Reshaping a minibinder against an Acidobacteriaceae response regulator

The binder covers a mostly helical surface on a response regulator from Acidobacteriaceae, whose sequence here may be a single domain. One target helix presents leucine, isoleucine and alanine side chains, flanked by a glutamate and a histidine. Beside it lies a stretch containing lysine, glycine, proline and glutamine.

Target sequence: MEKSAPFTVLCVDDEVLGLQIRKALLEHAGFAVITALNGQEALALFQSKNHSIQIVLLDYLMPGMNGGEVALKLRALDPKVPILMHTACVDLPDEVRGLVDDVLSKGEGPQALLHRMQQVLEASQLAAKRGK

Starting minibinder, 89 residues: QDEEEDFKKAKELILEIFQRAREIIKTAKSPEELEKKMTELIKELAELLREFAKNVSDRSKERYEELKYYIRDLIEFLALFIEKYREQQ

Predicted complex (target, then binder):
Amino acid sequence: MEKSAPFTVLCVDDEVLGLQIRKALLEHAGFAVITALNGQEALALFQSKNHSIQIVLLDYLMPGMNGGEVALKLRALDPKVPILMHTACVDLPDEVRGLVDDVLSKGEGPQALLHRMQQVLEASQLAAKRGK
Amino acid sequence: QDEEEDFKKAKELILEIFQRAREIIKTAKSPEELEKKMTELIKELAELLREFAKNVSDRSKERYEELKYYIRDLIEFLALFIEKYREQQ
Repeated sequence: MEKSAPFTVLCVDDEVLGLQIRKALLEHAGFAVITALNGQEALALFQSKNHSIQIVLLDYLMPGMNGGEVALKLRALDPKVPILMHTACVDLPDEVRGLVDDVLSKGEGPQALLHRMQQVLEASQLAAKRGK
Repeated sequence: QDEEEDFKKAKELILEIFQRAREIIKTAKSPEELEKKMTELIKELAELLREFAKNVSDRSKERYEELKYYIRDLIEFLALFIEKYREQQ
């Protein structure tokens, strides 16, 4: 009945095809989606006053600034923003795992992605209520 | 060299199918037409996946796995779209 604004996702991945498919999946599921092809673009969009990003979906293996470096910089900007690492990388460093809220293999598919995003968002909202 | 060009061509084919799916979403006039046309695209994607399996010895297995993820994700998107469309009647 009463609608709420969609959650806005920042999707960061250097592979255009994967990013376009992921955007379509997330929009179909009711998310507002902003895309970035690299870490520098992601950080600029995250800081833009034109967007209120509620969750970041972040690839690890990117040329230049990898997902670990992006996650570190995001934590410096907003210690509480939900970050879901979405990667094919099997050897994610422990310090990178400590920067993000969850890690999902690209091999697990779209329904696992949607489920994990909802879980991370629910946890974030519950934590915000308790912090009041 | 030839592997890189084949990989780019495969990504272009997957992207083309994705764009055709978006057009079907915009223009389908009935649930039956949408499902029929989306099912044909799923068949094209499945055939493309099978063609890559035939050539695995001529391609990097890692790059082939990446294309399989793109194909699988697109198939699942189309299936989820059909399911949601049916629920809306």

All structures and outcomes here come from computation, with no affinity measured.

The binder meets this surface with its first and third helices. Each mutant is compared with the parent sequence, the best design up to that point, and its changes carry forward only where stated. Target residues are identified as such, and all others belong to the binder.

Mutant 1. The changes are p.Ile14Leu/p.Phe77Met/p.Lys84Leu. Ile14 touches target Leu17, Phe77 covers target Ala24, Leu25 and His28, and Lys84 rests against that histidine and hydrogen-bonds to its backbone. The combination is predicted to be severely damaging. No reliable binding arrangement emerges, so the blame cannot be divided.

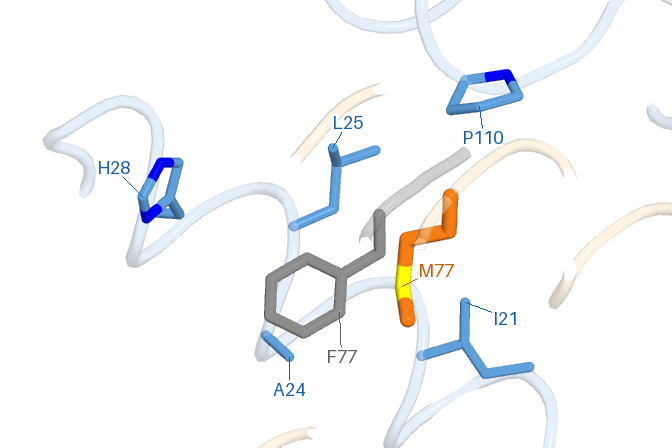
The p.Phe77Met site, with the old side chain gray, the new one orange, and target residues including Ala24, Leu25 and His28 blue. The close-ups each come from a single predicted structure, whose polar contacts are dashed; the text follows the consensus of the predictions, so the two can differ.

Mutant 2. In p.Leu15Gln/p.Glu76Leu, the original leucine touches target Leu17 and the glutamate touches target Pro110. The pair is predicted to be tolerated, with no real gain. Both replacements keep those contacts, suggesting some freedom in polarity at these positions.

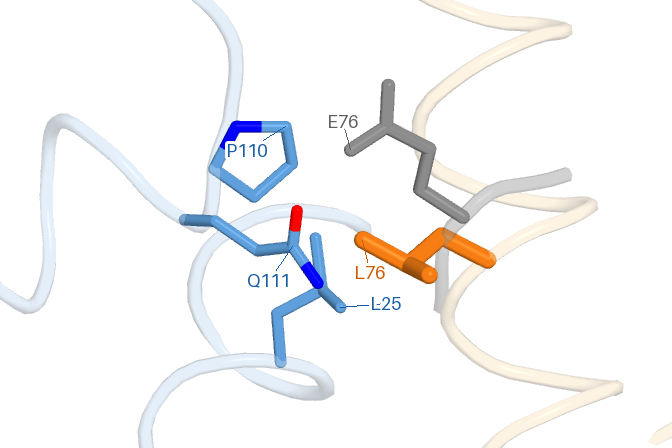
The p.Glu76Leu site beside target Leu25, Pro110 and Gln111.

Mutant 3. With p.Arg72Met/p.Phe77His, the third helix exchanges an arginine that hydrogen-bonds to the backbone of target Lys106 and Gly107, and the ring covering target Ala24, Leu25 and His28. Severe damage is predicted, and the binder cannot be placed with confidence. Methionine cannot donate those bonds, and histidine is more polar than phenylalanine, so either could contribute.

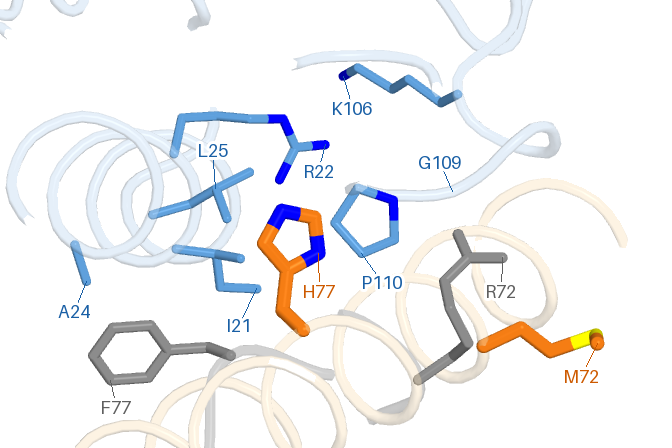
The p.Arg72Met/p.Phe77His changes with target Ala24, Leu25, Lys106 and Pro110.

Mutant 4. Before p.Tyr70Met/p.Leu80Ile, Tyr70 lies against target Glu15, Leu17 and Gly18, and Leu80 against target Gln111. These changes are predicted to be tolerated without benefit. The new side chains reach the same partners, so position 70 apparently needs no aromatic ring.

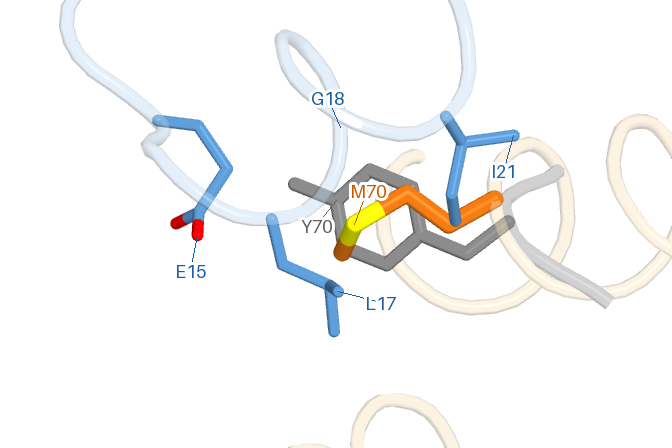
The p.Tyr70Met site near target Glu15, Leu17 and Gly18.

Mutant 5. The pair p.Glu76Arg/p.Phe77Trp alters neighbors that touch target Pro110 and the target's Ala24, Leu25 and His28 patch, respectively. It is predicted to be highly damaging. Both new residues retain these partners, but Arg72 loses its backbone hydrogen bonds and its contact with target Gly109. The larger side chains may displace the third helix.

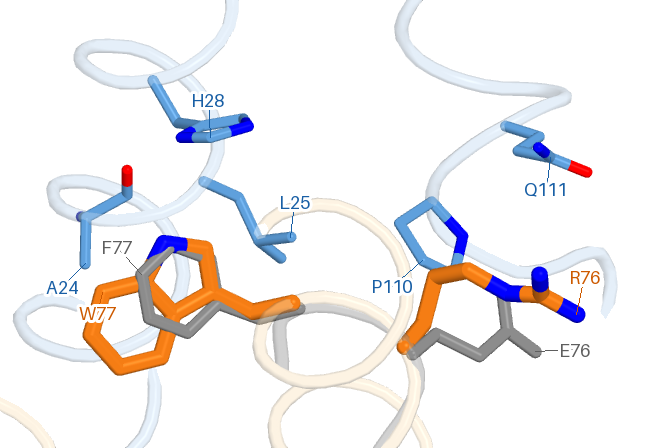
The p.Glu76Arg/p.Phe77Trp changes facing target Ala24, Leu25, His28 and Pro110.

Mutant 6. Here p.Tyr70Lys/p.Glu76Arg replaces the tyrosine on target Glu15, Leu17 and Gly18 and the glutamate on target Pro110. The exchange is predicted to be severely damaging, with no dependable model of the complex. Arg76 is shared with the previous mutant, which makes it suspect without clearing Lys70.

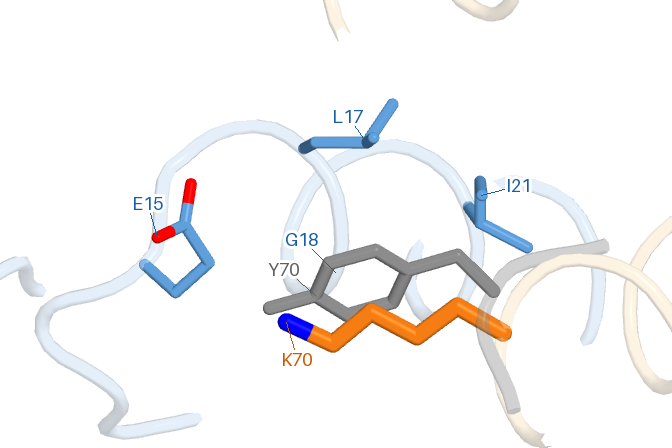
The p.Tyr70Lys change laid onto the parent's pose, near target Glu15, Leu17 and Gly18.

Mutant 7. In p.Glu66Arg/p.Tyr70Phe/p.Leu74Met, Glu66 has no consistent partner, Tyr70 sits on target Glu15, Leu17 and Gly18, and Leu74 grazes target Ile21. Together the changes are predicted to be strongly damaging. The binder's position becomes uncertain, leaving no contacts to explain why.

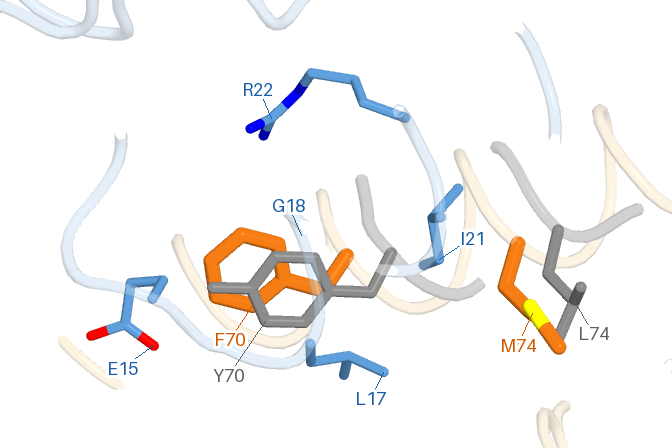
The p.Tyr70Phe/p.Leu74Met changes alongside target Glu15, Leu17 and Ile21.

Mutant 8. The changes p.Asn55Arg/p.Tyr70Asn affect a loop residue with no lasting target contact and the tyrosine covering target Glu15, Leu17 and Gly18. They are predicted to be advantageous, and both enter the parent sequence. Asn70 hydrogen-bonds to target Glu15 and still touches target Leu17, while Arg55 finds no partner. A short amide plausibly suits the nearby carboxylate, although neither change is tested alone.

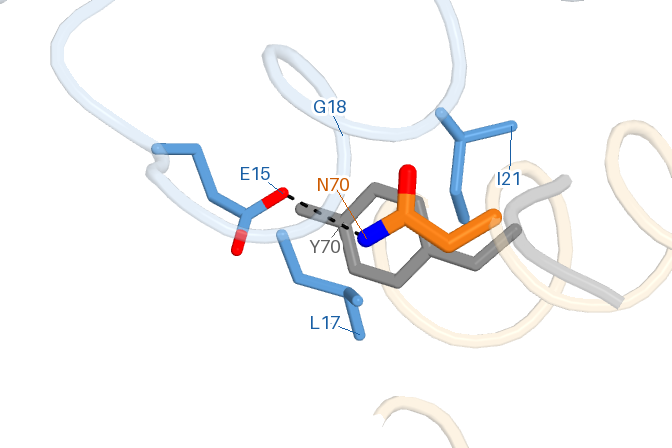
The p.Tyr70Asn site with target Glu15, Leu17, Gly18 and Ile21.

Mutant 9. The single change p.Phe81Ala removes a ring that leans on target His28. It is predicted to be advantageous and is kept. Ala81 makes no stable contact, but Leu80 shifts from target Gln111 to target His28, Phe77 leaves that histidine, and Asp73 reaches target Leu25. Removing bulk probably lets the helix settle differently.

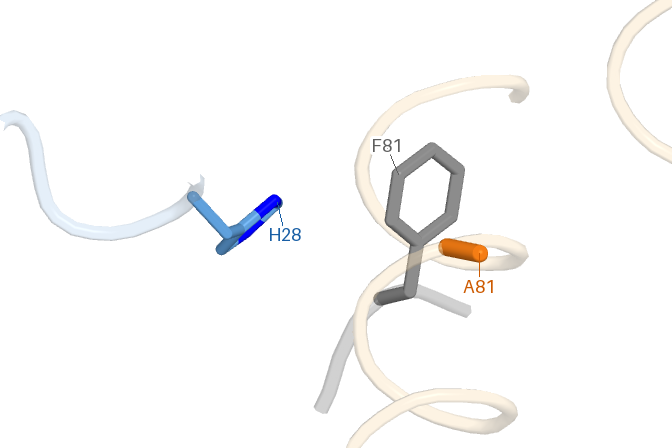
The p.Phe81Ala site opposite target His28.

Mutant 10. For p.Phe18Leu/p.Glu76Ser, the parent has Phe18 on target Gln20, Ile21 and Ala24, while Glu76 touches target Pro110 and hydrogen-bonds to target Gln111. The mutant is predicted to be tolerated, about level with its parent. The smaller residues give up target Ala24 and the hydrogen bond, perhaps offset by a new salt bridge between Arg22 and target Glu27.

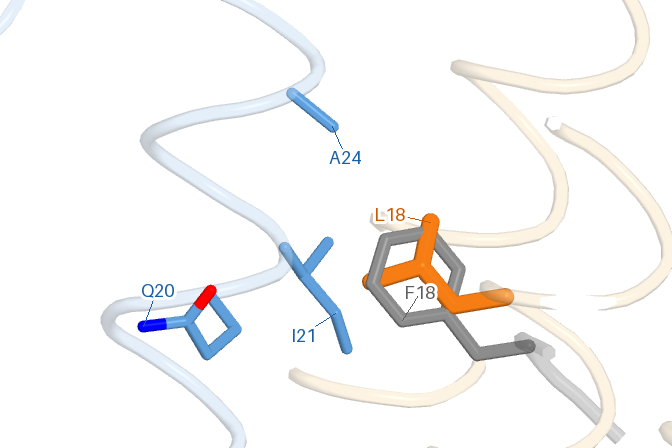
The p.Phe18Leu site beside target Gln20, Ile21 and Ala24.

Mutant 11. The pair p.Tyr69His/p.Leu80Phe replaces a tyrosine on target Lys106 and Gly107 and a leucine on target His28. It is predicted to be severely damaging. His69 keeps only target Lys106, Phe80 touches target His28 and Leu114, and Glu66 loses a salt bridge that the parent makes with target Lys106. The ring at 80 may crowd this end of the interface despite its added reach.

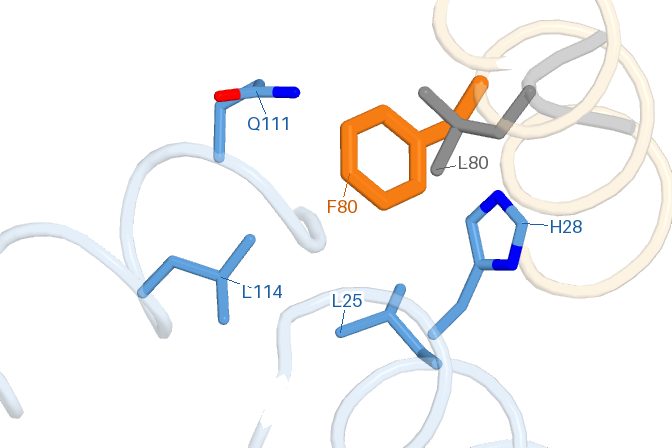
The p.Leu80Phe site among target Leu25, His28, Gln111 and Leu114.

Mutant 12. In p.Phe18Arg/p.Arg72Tyr, the outgoing phenylalanine covers target Gln20, Ile21 and Ala24, and the arginine bonds to the backbone of target Lys106 and Gly107. Heavy damage is predicted, without a trustworthy placement. Putting a charge against a largely nonpolar patch is one possible cause, and fitting a rigid ring at 72 is another.

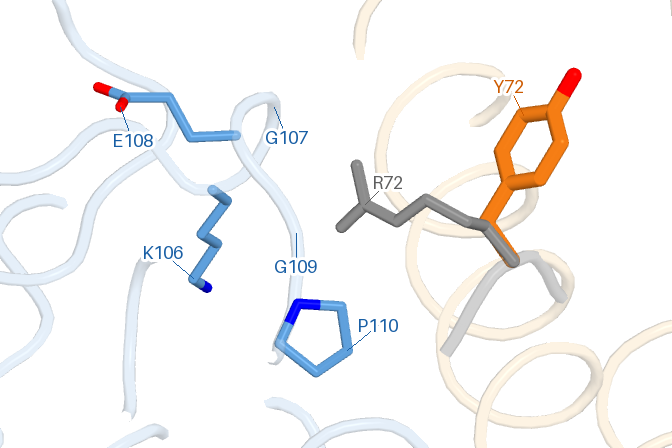
The p.Arg72Tyr change laid onto the parent's pose, beside target Lys106 through Pro110.

Mutant 13. Both residues altered by p.Ile14Trp/p.Leu15Gln contact target Leu17 from the first helix. The result is predicted to be highly damaging, and no convincing model of the complex emerges. Since Gln15 is tolerated in mutant 2, the bulky tryptophan is the likelier cause.

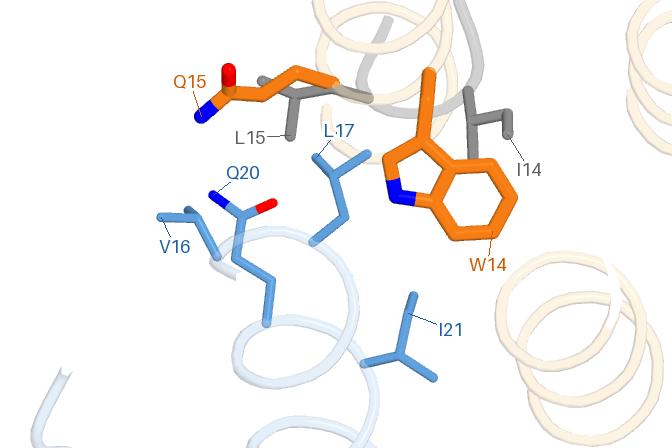
The p.Ile14Trp/p.Leu15Gln changes around target Val16, Leu17, Gln20 and Ile21.

Mutant 14. The change p.Lys11Tyr replaces a lysine that now only brushes target Glu15 and Leu17. It is predicted to be damaging. Tyr11 rests on target Leu17 and hydrogen-bonds to its backbone, while Glu66 loses both its salt bridge to target Lys106 and its proximity to target Asp13. These mixed effects do not clearly explain the decline.

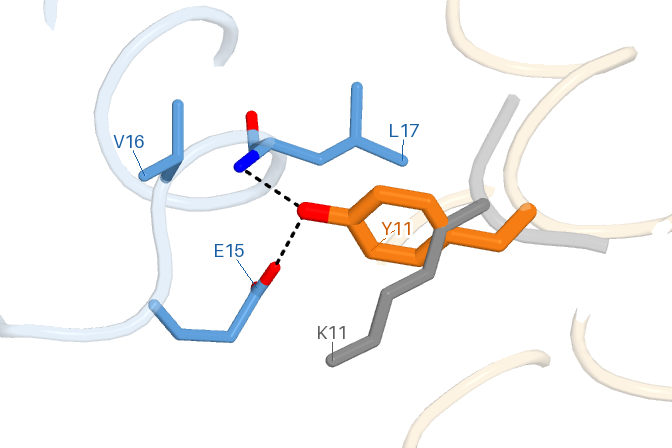
The p.Lys11Tyr site near target Glu15, Val16 and Leu17.

Mutant 15. With p.Lys11Asn, the same lysine at the edge of target Glu15 and Leu17 becomes a small amide. This is predicted to be tolerated, with little difference. Asn11 touches target Leu17 as Asn70 releases it, and the positive charge appears dispensable.

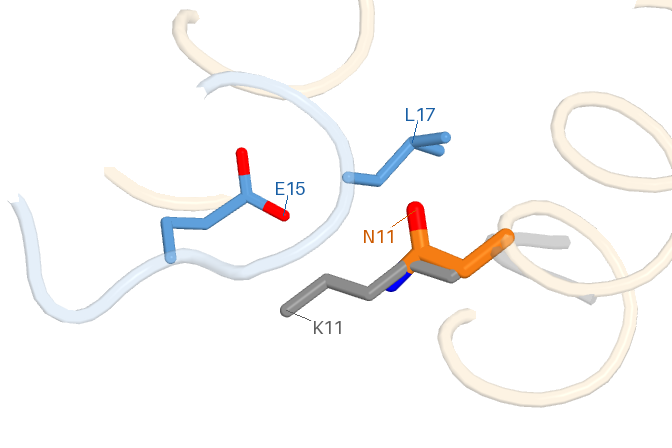
The p.Lys11Asn site near target Glu15 and Leu17.

Mutant 16. Before p.Glu66Phe/p.Asn70Ala, Glu66 pairs with target Lys106 but lies near the acidic target residues Asp13, Glu15 and Asp59. Asn70 bonds to target Glu15 and touches target Leu17. The exchange is predicted to be tolerated but brings no advantage. Phe66 lies against target Glu15 and Leu17, while Ala70 only skims the surface. New packing and reduced repulsion may balance the lost polar bonds.

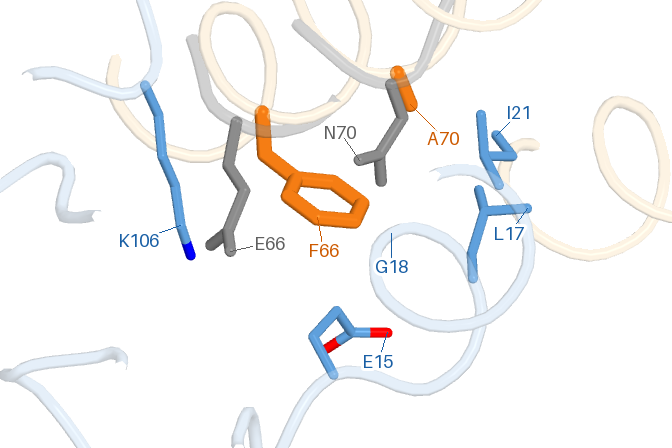
The p.Glu66Phe/p.Asn70Ala changes with target Glu15, Leu17, Ile21 and Lys106.

Mutant 17. The set p.Leu15Arg/p.Phe18Leu/p.Arg22Leu runs along the first helix, where Leu15 touches target Leu17, Phe18 covers target Gln20, Ile21 and Ala24, and Arg22 has no regular partner. It is predicted to be advantageous and joins the parent sequence. Leu18 retains target Gln20 and Ile21, Arg15 lightly meets target Leu17 and Gln20, and Leu22 grazes target Ala24. Asn70 also gains target Ile21, and Phe77 regains target His28, so the benefit may come from how both helices sit.

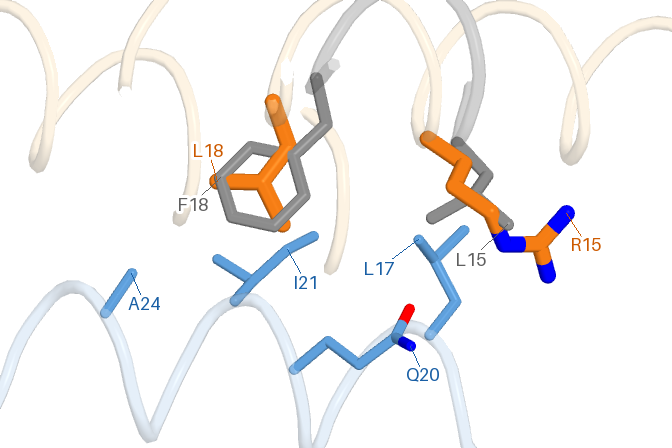
The p.Leu15Arg/p.Phe18Leu changes facing target Leu17, Gln20, Ile21 and Ala24.

Mutant 18. The changes p.Lys26Arg/p.Glu40Ala fall in the first and second helices, at positions without persistent target contacts. They are predicted to be tolerated and essentially neutral. Neither replacement engages the target, which probably accounts for this.

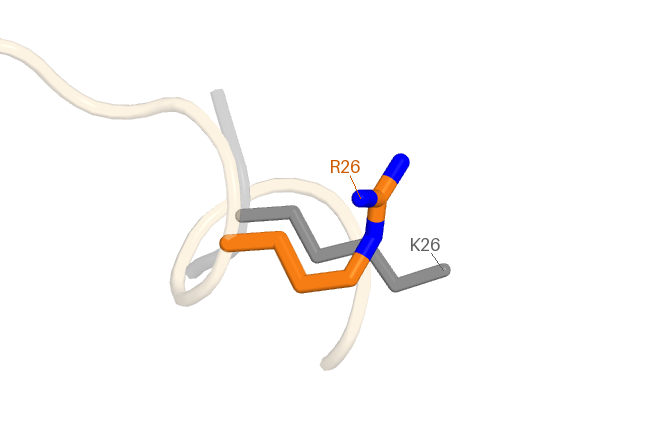
The p.Lys26Arg site, with no target residue close enough to draw.

Mutant 19. In p.Glu62Ala/p.Tyr69Arg, Glu62 has no steady partner, while Tyr69 lies on target Lys106 and Gly107. The pair is predicted to be advantageous and is retained. Arg69 touches target Lys106, Leu22 settles on target Ala24, and Glu76 hydrogen-bonds to the backbone of target Gln111, although Arg72 loses its backbone bonds. Both changes shift the binder's charge in the positive direction, which might suit the target's acidic cluster, but their contributions cannot be separated.

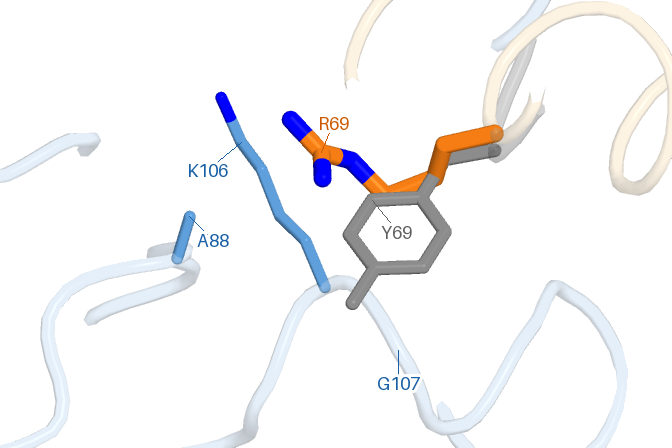
The p.Tyr69Arg site beside target Ala88, Lys106 and Gly107.

Mutant 19 is the best design overall, with a confidently modelled interface that is predicted to be far better than that of the start. It carries p.Leu15Arg/p.Phe18Leu/p.Arg22Leu/p.Asn55Arg/p.Glu62Ala/p.Tyr69Arg/p.Tyr70Asn/p.Phe81Ala.

Final sequence: QDEEEDFKKAKELIREILQRALEIIKTAKSPEELEKKMTELIKELAELLREFAKRVSDRSKARYEELKRNIRDLIEFLALAIEKYREQQ

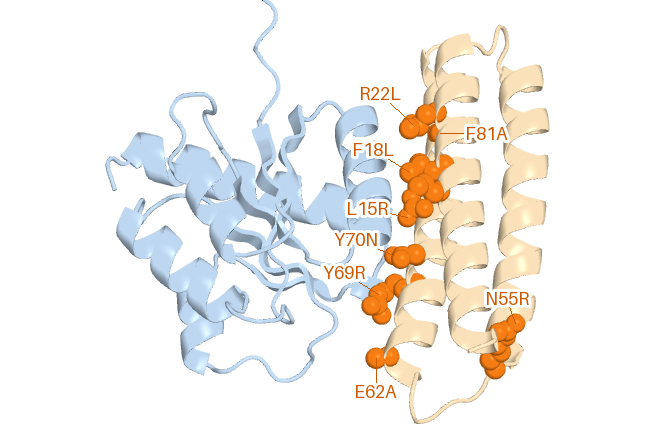
The whole final complex, with the target pale blue, the binder pale orange, and side chains that differ from the start as orange spheres.

The predictions favor moderately sized nonpolar side chains along the target helix: Ile14 on target Leu17, Leu18 and Leu74 on target Ile21, and Leu22 on target Ala24. Phe77 spans target Ala24, Leu25 and His28. Every mutant replacing Ile14 or Phe77 fares much worse, though always with other changes present. Nearby, the models favor an aliphatic residue at 80 and alanine over phenylalanine at 81.

Around this core, the favored design places polar groups that hydrogen-bond: Asn70 with target Glu15, Arg15 with target Gln20, and Glu76 and Lys84 with the backbone of target Gln111 and His28, respectively. Arg69 lies against target Lys106, and Asp73 against target Pro110. Positions 15, 70 and 76 accept several kinds of side chain, and Arg72 seems worth keeping even though its backbone bonds appear dispensable. The predictions argue against tyrosine at 11 and, less certainly because the changes come in combinations, against tryptophan at 14 or 77, phenylalanine at 80, lysine at 70, and arginine at 18 or 76.